User: The target is a thiol-disulfide oxidoreductase from Pseudomonadota, possibly just one domain of it.

Target sequence: MIKVFYDGKCGICSKEINHYKKIAAKDIFAWIDITEVDGSVLNNENLDKIECLRMLHVKDIDNNLYKGIDAFILIWKQLPKWKILARLVNLPVIYSIFKILYNLFAKYRFKQIKYCNTDE

Starting minibinder sequence: QQISLPQIQRALQDYQQYIQIIQQQARRRGGGQSEEDEYLEQYLRYLRRLLQALERRGRNGQQAQRLYRQLQEYIRRIEQRLRRRRQAA

Folding the sequences together gives this model.
Amino acid sequence: MIKVFYDGKCGICSKEINHYKKIAAKDIFAWIDITEVDGSVLNNENLDKIECLRMLHVKDIDNNLYKGIDAFILIWKQLPKWKILARLVNLPVIYSIFKILYNLFAKYRFKQIKYCNTDE
Amino acid sequence: QQISLPQIQRALQDYQQYIQIIQQQARRRGGGQSEEDEYLEQYLRYLRRLLQALERRGRNGQQAQRLYRQLQEYIRRIEQRLRRRRQAA
Repeated sequence: MIKVFYDGKCGICSKEINHYKKIAAKDIFAWIDITEVDGSVLNNENLDKIECLRMLHVKDIDNNLYKGIDAFILIWKQLPKWKILARLVNLPVIYSIFKILYNLFAKYRFKQIKYCNTDE
Repeated sequence: QQISLPQIQRALQDYQQYIQIIQQQARRRGGGQSEEDEYLEQYLRYLRRLLQALERRGRNGQQAQRLYRQLQEYIRRIEQRLRRRRQAA
């Protein structure tokens, strides 16, 4: 299965992932909410929780790791009506634009949750 | 589709951890029996597809026979777990 490590407590992110859960074939993805599993799960996958909160992490069936926009592209390729978006975003100029926009969104979103999740 | 024996072996190595993930996620979201059953059913479909792929490729050789028996055993365990949970509901 393709393993999706997502932040289930992020309001916007969780709504988007839940939409993908509804439209995806039921046997393609393992949807793993990183806020609801023990830290040992992420350690066994060689993943850092803070980085998974910062951006989406996806492993394919060969255990190759994809982060951020690359993770979303992998998911979209598996969804019937999102395949076209994945093809468009793979174009070099469009990919660069989406990567920048996603990184800005992820940076802003991570600042919004920093006081809640990393309270020192 | 074309799935290799190493890919099947890697998928089976993840079995125990993924069962724990399913249980942890269902428990923390309020322990919904239907949610754990949904995850188990999805995993069961995946394992059945692996078994079908192995049957199409052929079960020749010790590695293929070992993986086939492991797949059948894990499928049986998940089916039994779902049966018990449905009887408890």

Reply: All structures and binding changes discussed here are computed predictions rather than experimental observations.

User: What does S34P do in the binder's second helix?

Reply: S34P ranks lower than the starting design, which stays the parent. Ser34 has no steady target contact, so contacts do not explain the drop. Proline may disturb the helix, since it lacks a backbone NH.

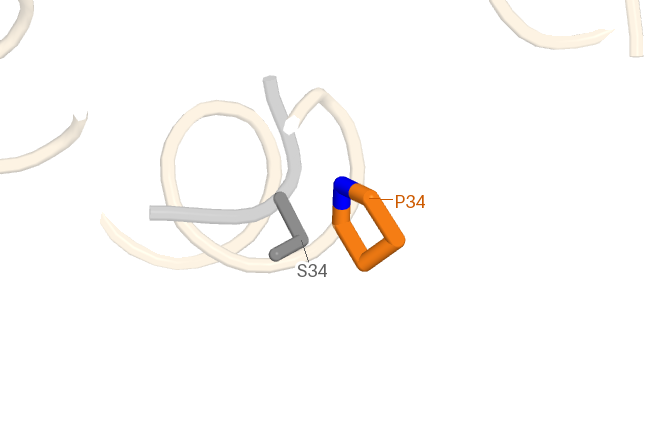
S34P is shown with the old side chain gray and the new orange; target residues, blue in close-ups, are too distant to appear. Each close-up shows one of several predicted models, with close polar atoms joined by dashes; the text counts only contacts that most of the models share.

User: How about R10I/Q42D?

Reply: The pair is computed to be unfavorable. In the parent, Arg10 on the first helix grazes target Ile61, Asp62 and Asn63, while Gln42 on the second rests against target Lys26. The variant cannot be placed reliably. Its new aspartate might be repelled by target Asp27, but this comparison does not separate the edits.

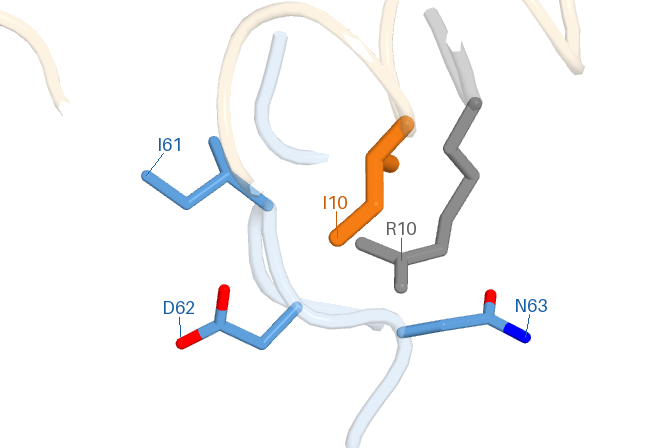
R10I is shown beside target Ile61, Asp62 and Asn63.

User: And R45K?

Reply: The ranking is essentially unchanged, and the parent is kept. Lysine lies against target Asp27 as arginine does, so either long, positive side chain seems to suit this acidic loop residue.

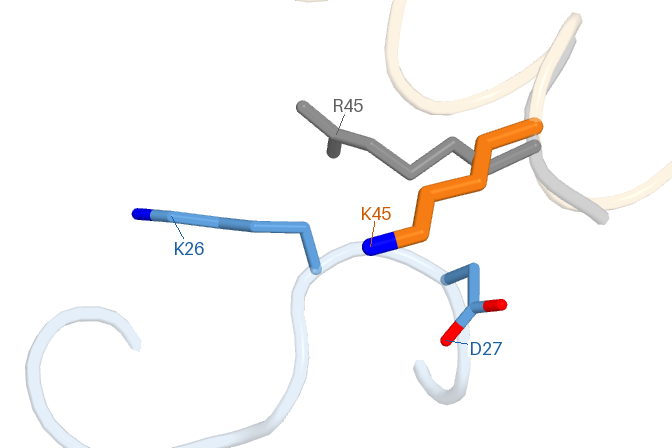
R45K appears with target Lys26 and Asp27.

User: What happens with Q42M/R45W?

Reply: The modelled interface deteriorates. Binder Gln42 and Arg45 normally meet target Lys26 and Asp27, respectively. Where their replacements sit is uncertain, but two hydrophobic side chains plausibly match this charged loop poorly.

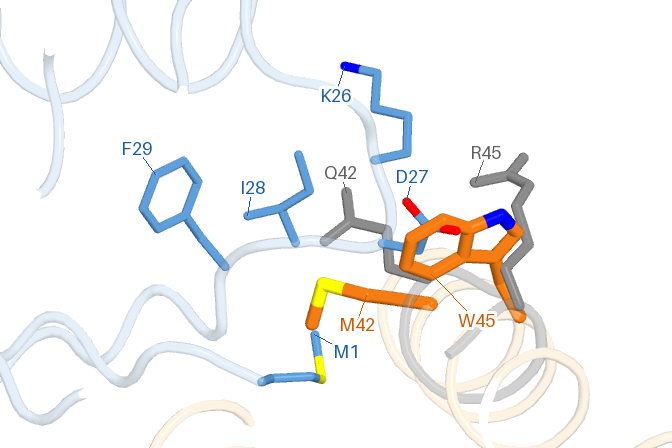
Q42M/R45W is overlaid on the parent's pose near target Met1, Lys26, Asp27, Ile28 and Phe29.

User: How does I21L/Q42L fare?

Reply: It ranks far lower. Ile21, on the binder's first helix, nestles against target Ile32 and Val41, and Gln42 touches target Lys26. Leucine branches differently from isoleucine and lacks glutamine's polar tip. Either difference could matter, and there is no dependable pose to distinguish them.

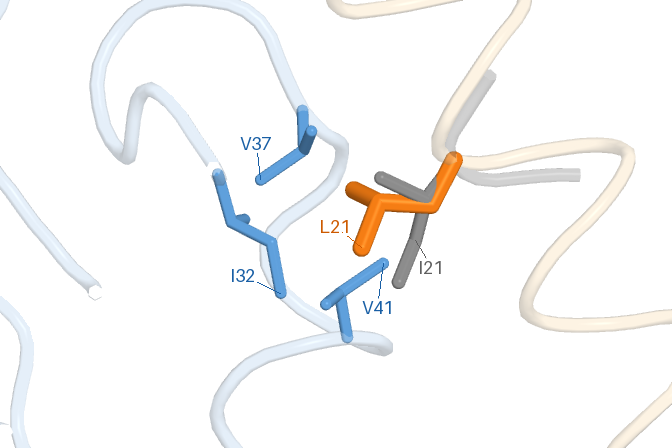
I21L is superimposed on the parent's pose beside target Ile32, Val37 and Val41.

User: What about Y18E/Q24M, both in the first helix?

Reply: This variant is computed to be strongly unfavorable. The parent's Tyr18 covers target Met1 and Ala30, and its Gln24 hydrogen-bonds to the backbone and side chain of target Asp38. The new contacts are unresolved, but glutamate would bring charge to a nonpolar patch, and methionine cannot reproduce the amide's bonds.

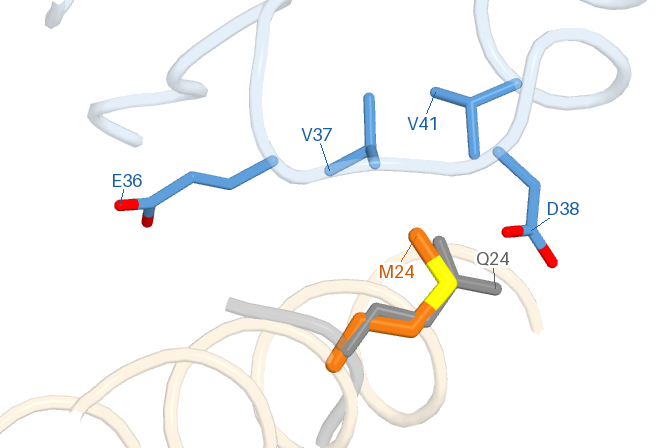
Q24M is laid onto the parent's pose with target Glu36, Val37, Asp38 and Val41.

User: And Q25E/Y46F?

Reply: The modelled interface deteriorates sharply, leaving no trustworthy pose. Binder Gln25 hydrogen-bonds to the target backbone at Trp31 and Asp33, and binder Tyr46 does so at Met1. Glutamate lacks the amide NH2 and phenylalanine the hydroxyl, so losing hydrogen-bond donors is a likely cause.

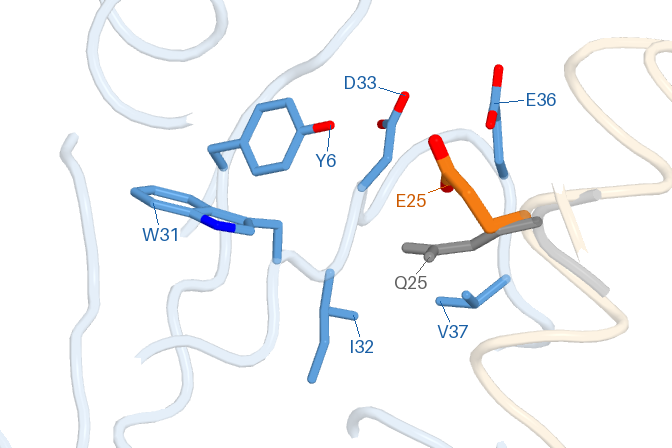
Q25E is set on the parent's pose among target Tyr6, Trp31, Ile32, Asp33 and Val37.

User: What comes of Y46I/R49S?

Reply: It ranks much lower. Along the binder's second helix, Tyr46 holds target Met1 and Arg49 forms a salt bridge with target Asp27. Although the variant's placement is unclear, isoleucine has no hydroxyl and serine no charge, so both attachments probably suffer.

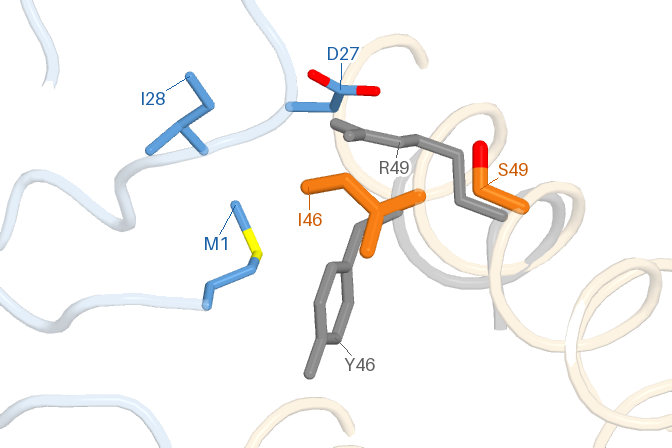
Y46I/R49S is overlaid on the parent's pose near target Met1, Asp27 and Ile28.

User: How does I21M/Q42Y compare?

Reply: The pair is computed to be highly unfavorable, with no reliable binding arrangement. Flexible methionine may fit target Ile32 and Val41 less snugly than isoleucine, and tyrosine may be too bulky beside target Lys26. Their separate costs are unknown.

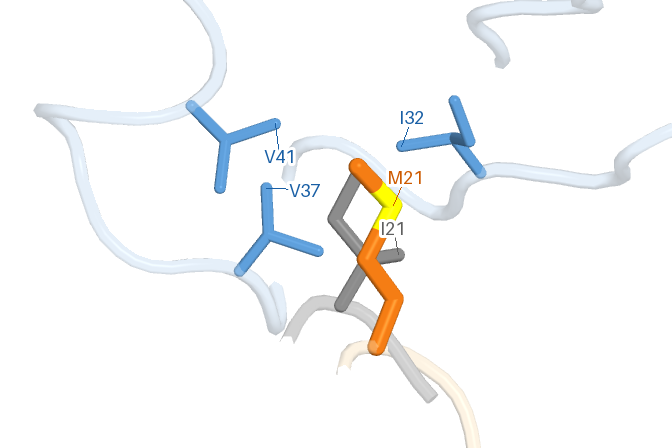
I21M is shown with target Ile32, Val37 and Val41.

User: What about I21M/R28M?

Reply: This variant ranks lower than the parent. Binder Arg28 lies along target Glu36 and Val37, bonds to the Glu36 backbone and pairs with the charge of Asp38. The new geometry is uncertain, but methionine cannot supply that salt bridge, and replacing binder Ile21 may contribute too.

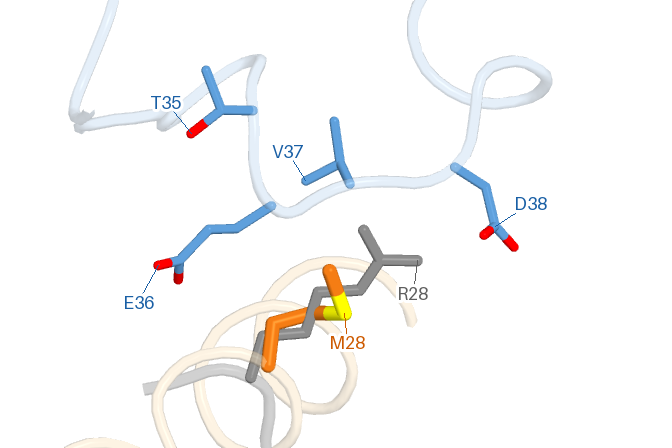
R28M appears beside target Thr35, Glu36, Val37 and Asp38.

User: And R28H/Y46F?

Reply: The modelled interface deteriorates, and the binder's position becomes doubtful. Histidine is shorter than arginine and mostly neutral, so it probably cannot maintain the bridge to target Asp38. Phenylalanine also lacks the hydroxyl that bonds to target Met1.

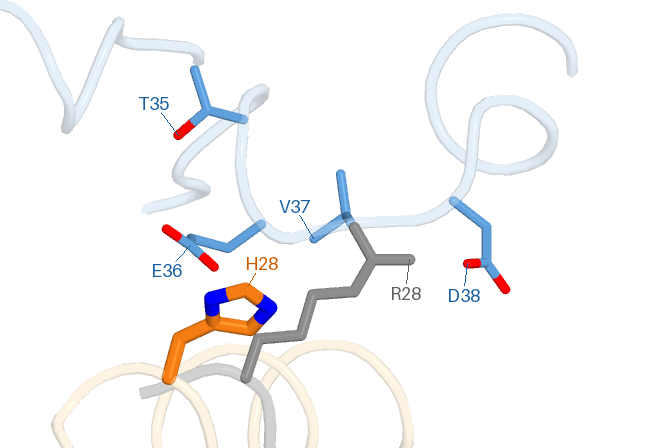
R28H is drawn with target Thr35, Glu36, Val37 and Asp38.

User: What does I21L do alone?

Reply: By itself, I21L is computed to be unfavorable. No clear pose emerges, but because leucine matches isoleucine in size, target Ile32 and Val41 seem sensitive to shape. The drop is smaller than for I21L/Q42L, suggesting that Q42L adds its own cost there.

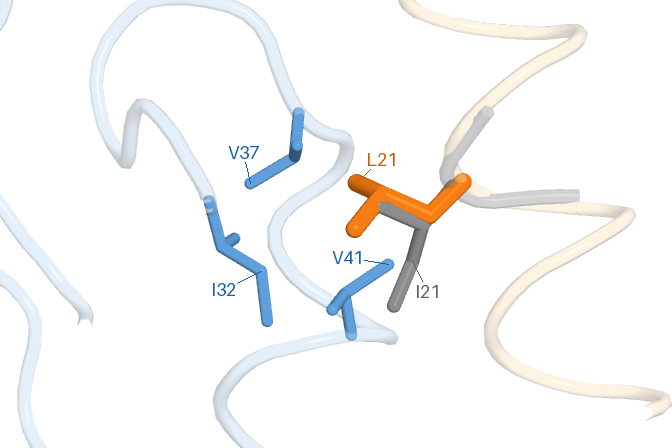
I21L is shown against target Ile32, Val37 and Val41.

User: How does Q17N/A89Q fare?

Reply: It ranks higher and becomes the parent. On the binder's first helix, Asn17 keeps glutamine's hydrogen bonds to target Asn44 and Glu45, adds one to the Val41 backbone, and settles against Val41 and Asn44. The shorter amide apparently fits this target helix more closely. Binder residue 89 has no steady contact in either form, making Q17N the likelier contributor, though it is not isolated.

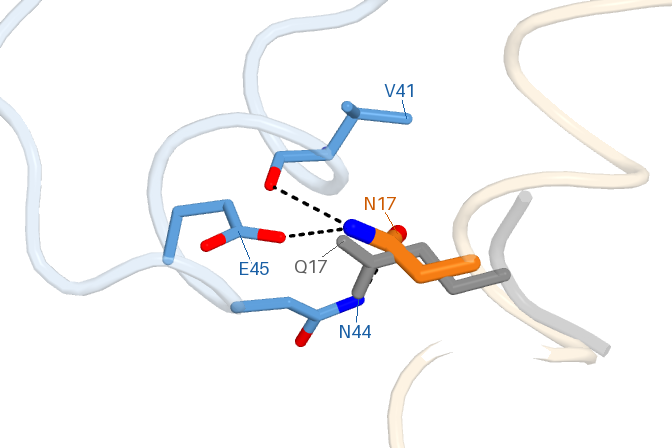
Q17N appears with target Val41, Asn44 and Glu45.

User: What does R10I do on this parent?

Reply: The modelled interface improves, and R10I is carried forward. Here Arg10 has a salt bridge with target Asp62; isoleucine gives that up but lies against both Asp62 and Asn63. Elsewhere, binder Gln25 loses contact with target Val37. A compact side chain may fit the loop with less loss of flexibility. The result also casts suspicion on Q42D in R10I/Q42D, although the parent differs.

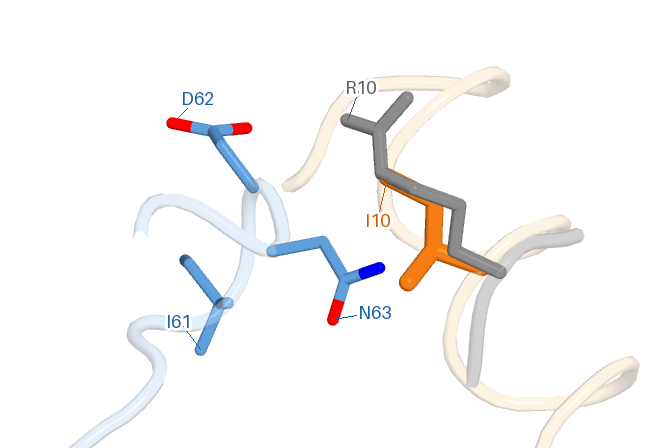
R10I is drawn next to target Ile61, Asp62 and Asn63.

User: And I10L/R45H?

Reply: The variant ranks about level, so the parent stays. Binder Leu10 touches target Asp62 but loses Asn63, while binder His45 rests on and hydrogen-bonds to target Asp27, which Arg45 only brushes in this parent. The effects may cancel, or both may be small.

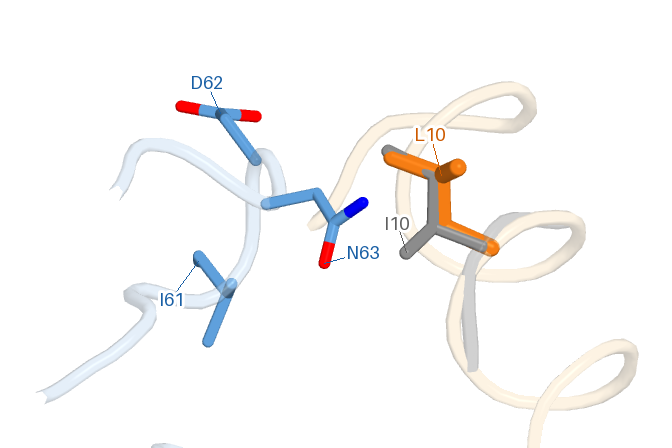
I10L is shown near target Ile61, Asp62 and Asn63.

User: What happens with Q42N/L67Q?

Reply: The pair is computed to be favorable and gives the new parent. Binder Asn42 meets target Lys26 as glutamine does, and position 67, on the third helix, has no steady target contact before or after. Binder Gln25 regains target Val37 and binder Arg45 settles onto target Asp27, while binder Arg29 loses a salt bridge to target Glu36. These indirect shifts do not reveal which edit helps.

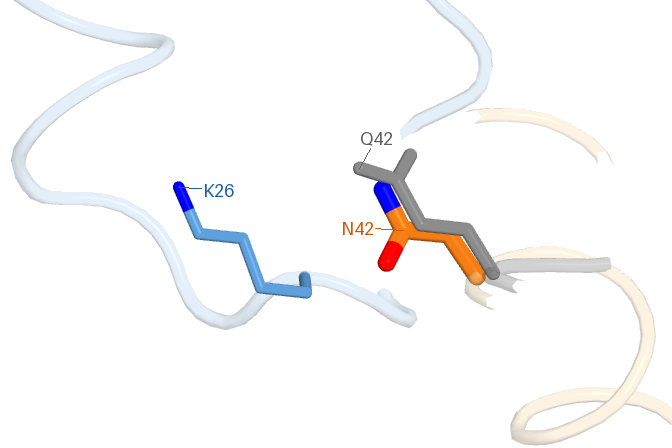
Q42N appears beside target Lys26.

User: How about Q7I?

Reply: It is computed to be roughly neutral and is not kept. Gln7, early in the binder's first helix, touches target Ile61 and hydrogen-bonds to Asp62. Isoleucine retains only Ile61, so the bond may be dispensable or offset by nonpolar contact.

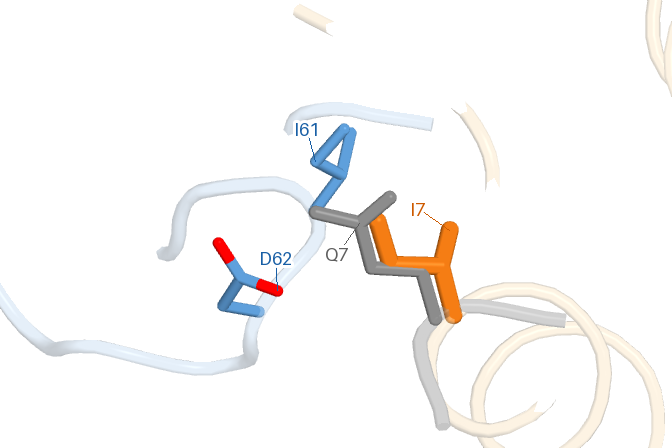
Q7I is shown with target Ile61 and Asp62.

User: And Y18F/Y46V?

Reply: The modelled interface deteriorates markedly. Binder Phe18 keeps target Ala30 and adds Lys3. Binder Val46 touches target Met1 and Asp27 but loses tyrosine's bond to the Met1 backbone. Binder Asp14, Gln25 and Tyr43 also lose their packing against target Lys3, Val37 and Met1, respectively. Removing the ring and hydroxyl at 46 may loosen the whole interface, though Y18F could share the blame.

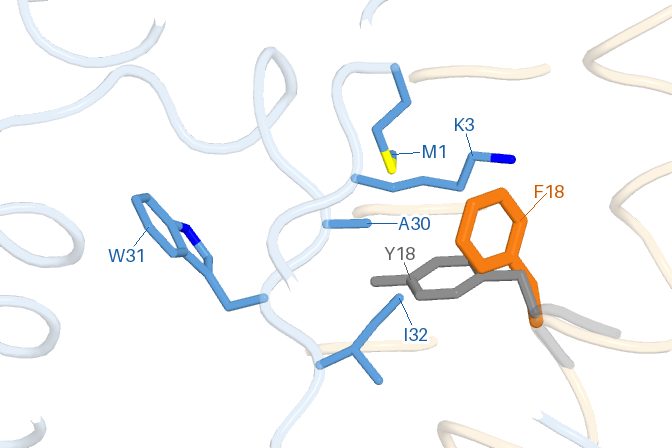
Y18F is drawn with target Met1, Lys3, Ala30, Trp31 and Ile32.

User: Which design ranks best overall?

Reply: The one carrying R10I/Q17N/Q42N/L67Q/A89Q, which ranks far higher than the start and has a confidently predicted interface.

Final sequence: QQISLPQIQIALQDYQNYIQIIQQQARRRGGGQSEEDEYLENYLRYLRRLLQALERRGRNGQQAQRQYRQLQEYIRRIEQRLRRRRQAQ

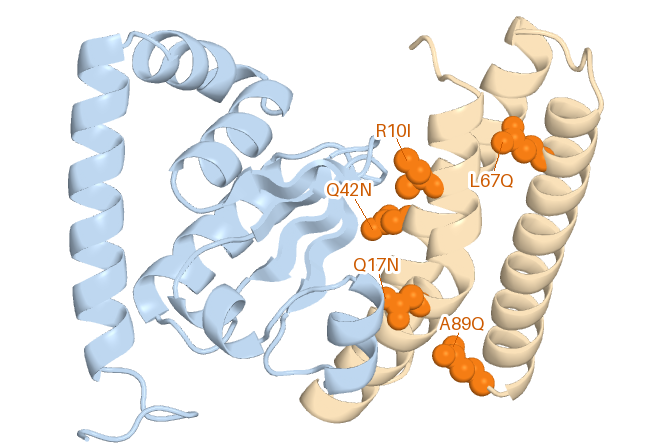
The final complex shows the target in pale blue and the binder in pale orange, with side chains that differ from the start as orange spheres.

User: What does this target want from a binder?

Reply: On the binder's first helix, the predictions favor Ile21 against target Ile32, Val37 and Val41, and an aromatic Tyr18 over target Ala30. Around them, neutral amides reach the target backbone: Asn17 to Val41, Gln24 to Asp38, and Gln25 to Trp31 and Asp33. Binder Asp14, Arg28 and Arg29 complement the charges of target Lys3, Asp38 and Asp33, while a compact hydrophobic residue at 10 suits target Asp62 and Asn63.

On the second helix, they favor Tyr46 at target Met1, Arg49 at target Asp27, and a small amide at 42 beside target Lys26. Binder positions 7 and 45 tolerate some variation.

The predictions argue against reshaping binder Ile21, even to leucine. With less certainty, because the evidence comes from paired edits, they also disfavor acidic or hydrophobic residues at 42, removing the groups that bond to the target backbone, and neutralizing binder Arg28 or Arg49.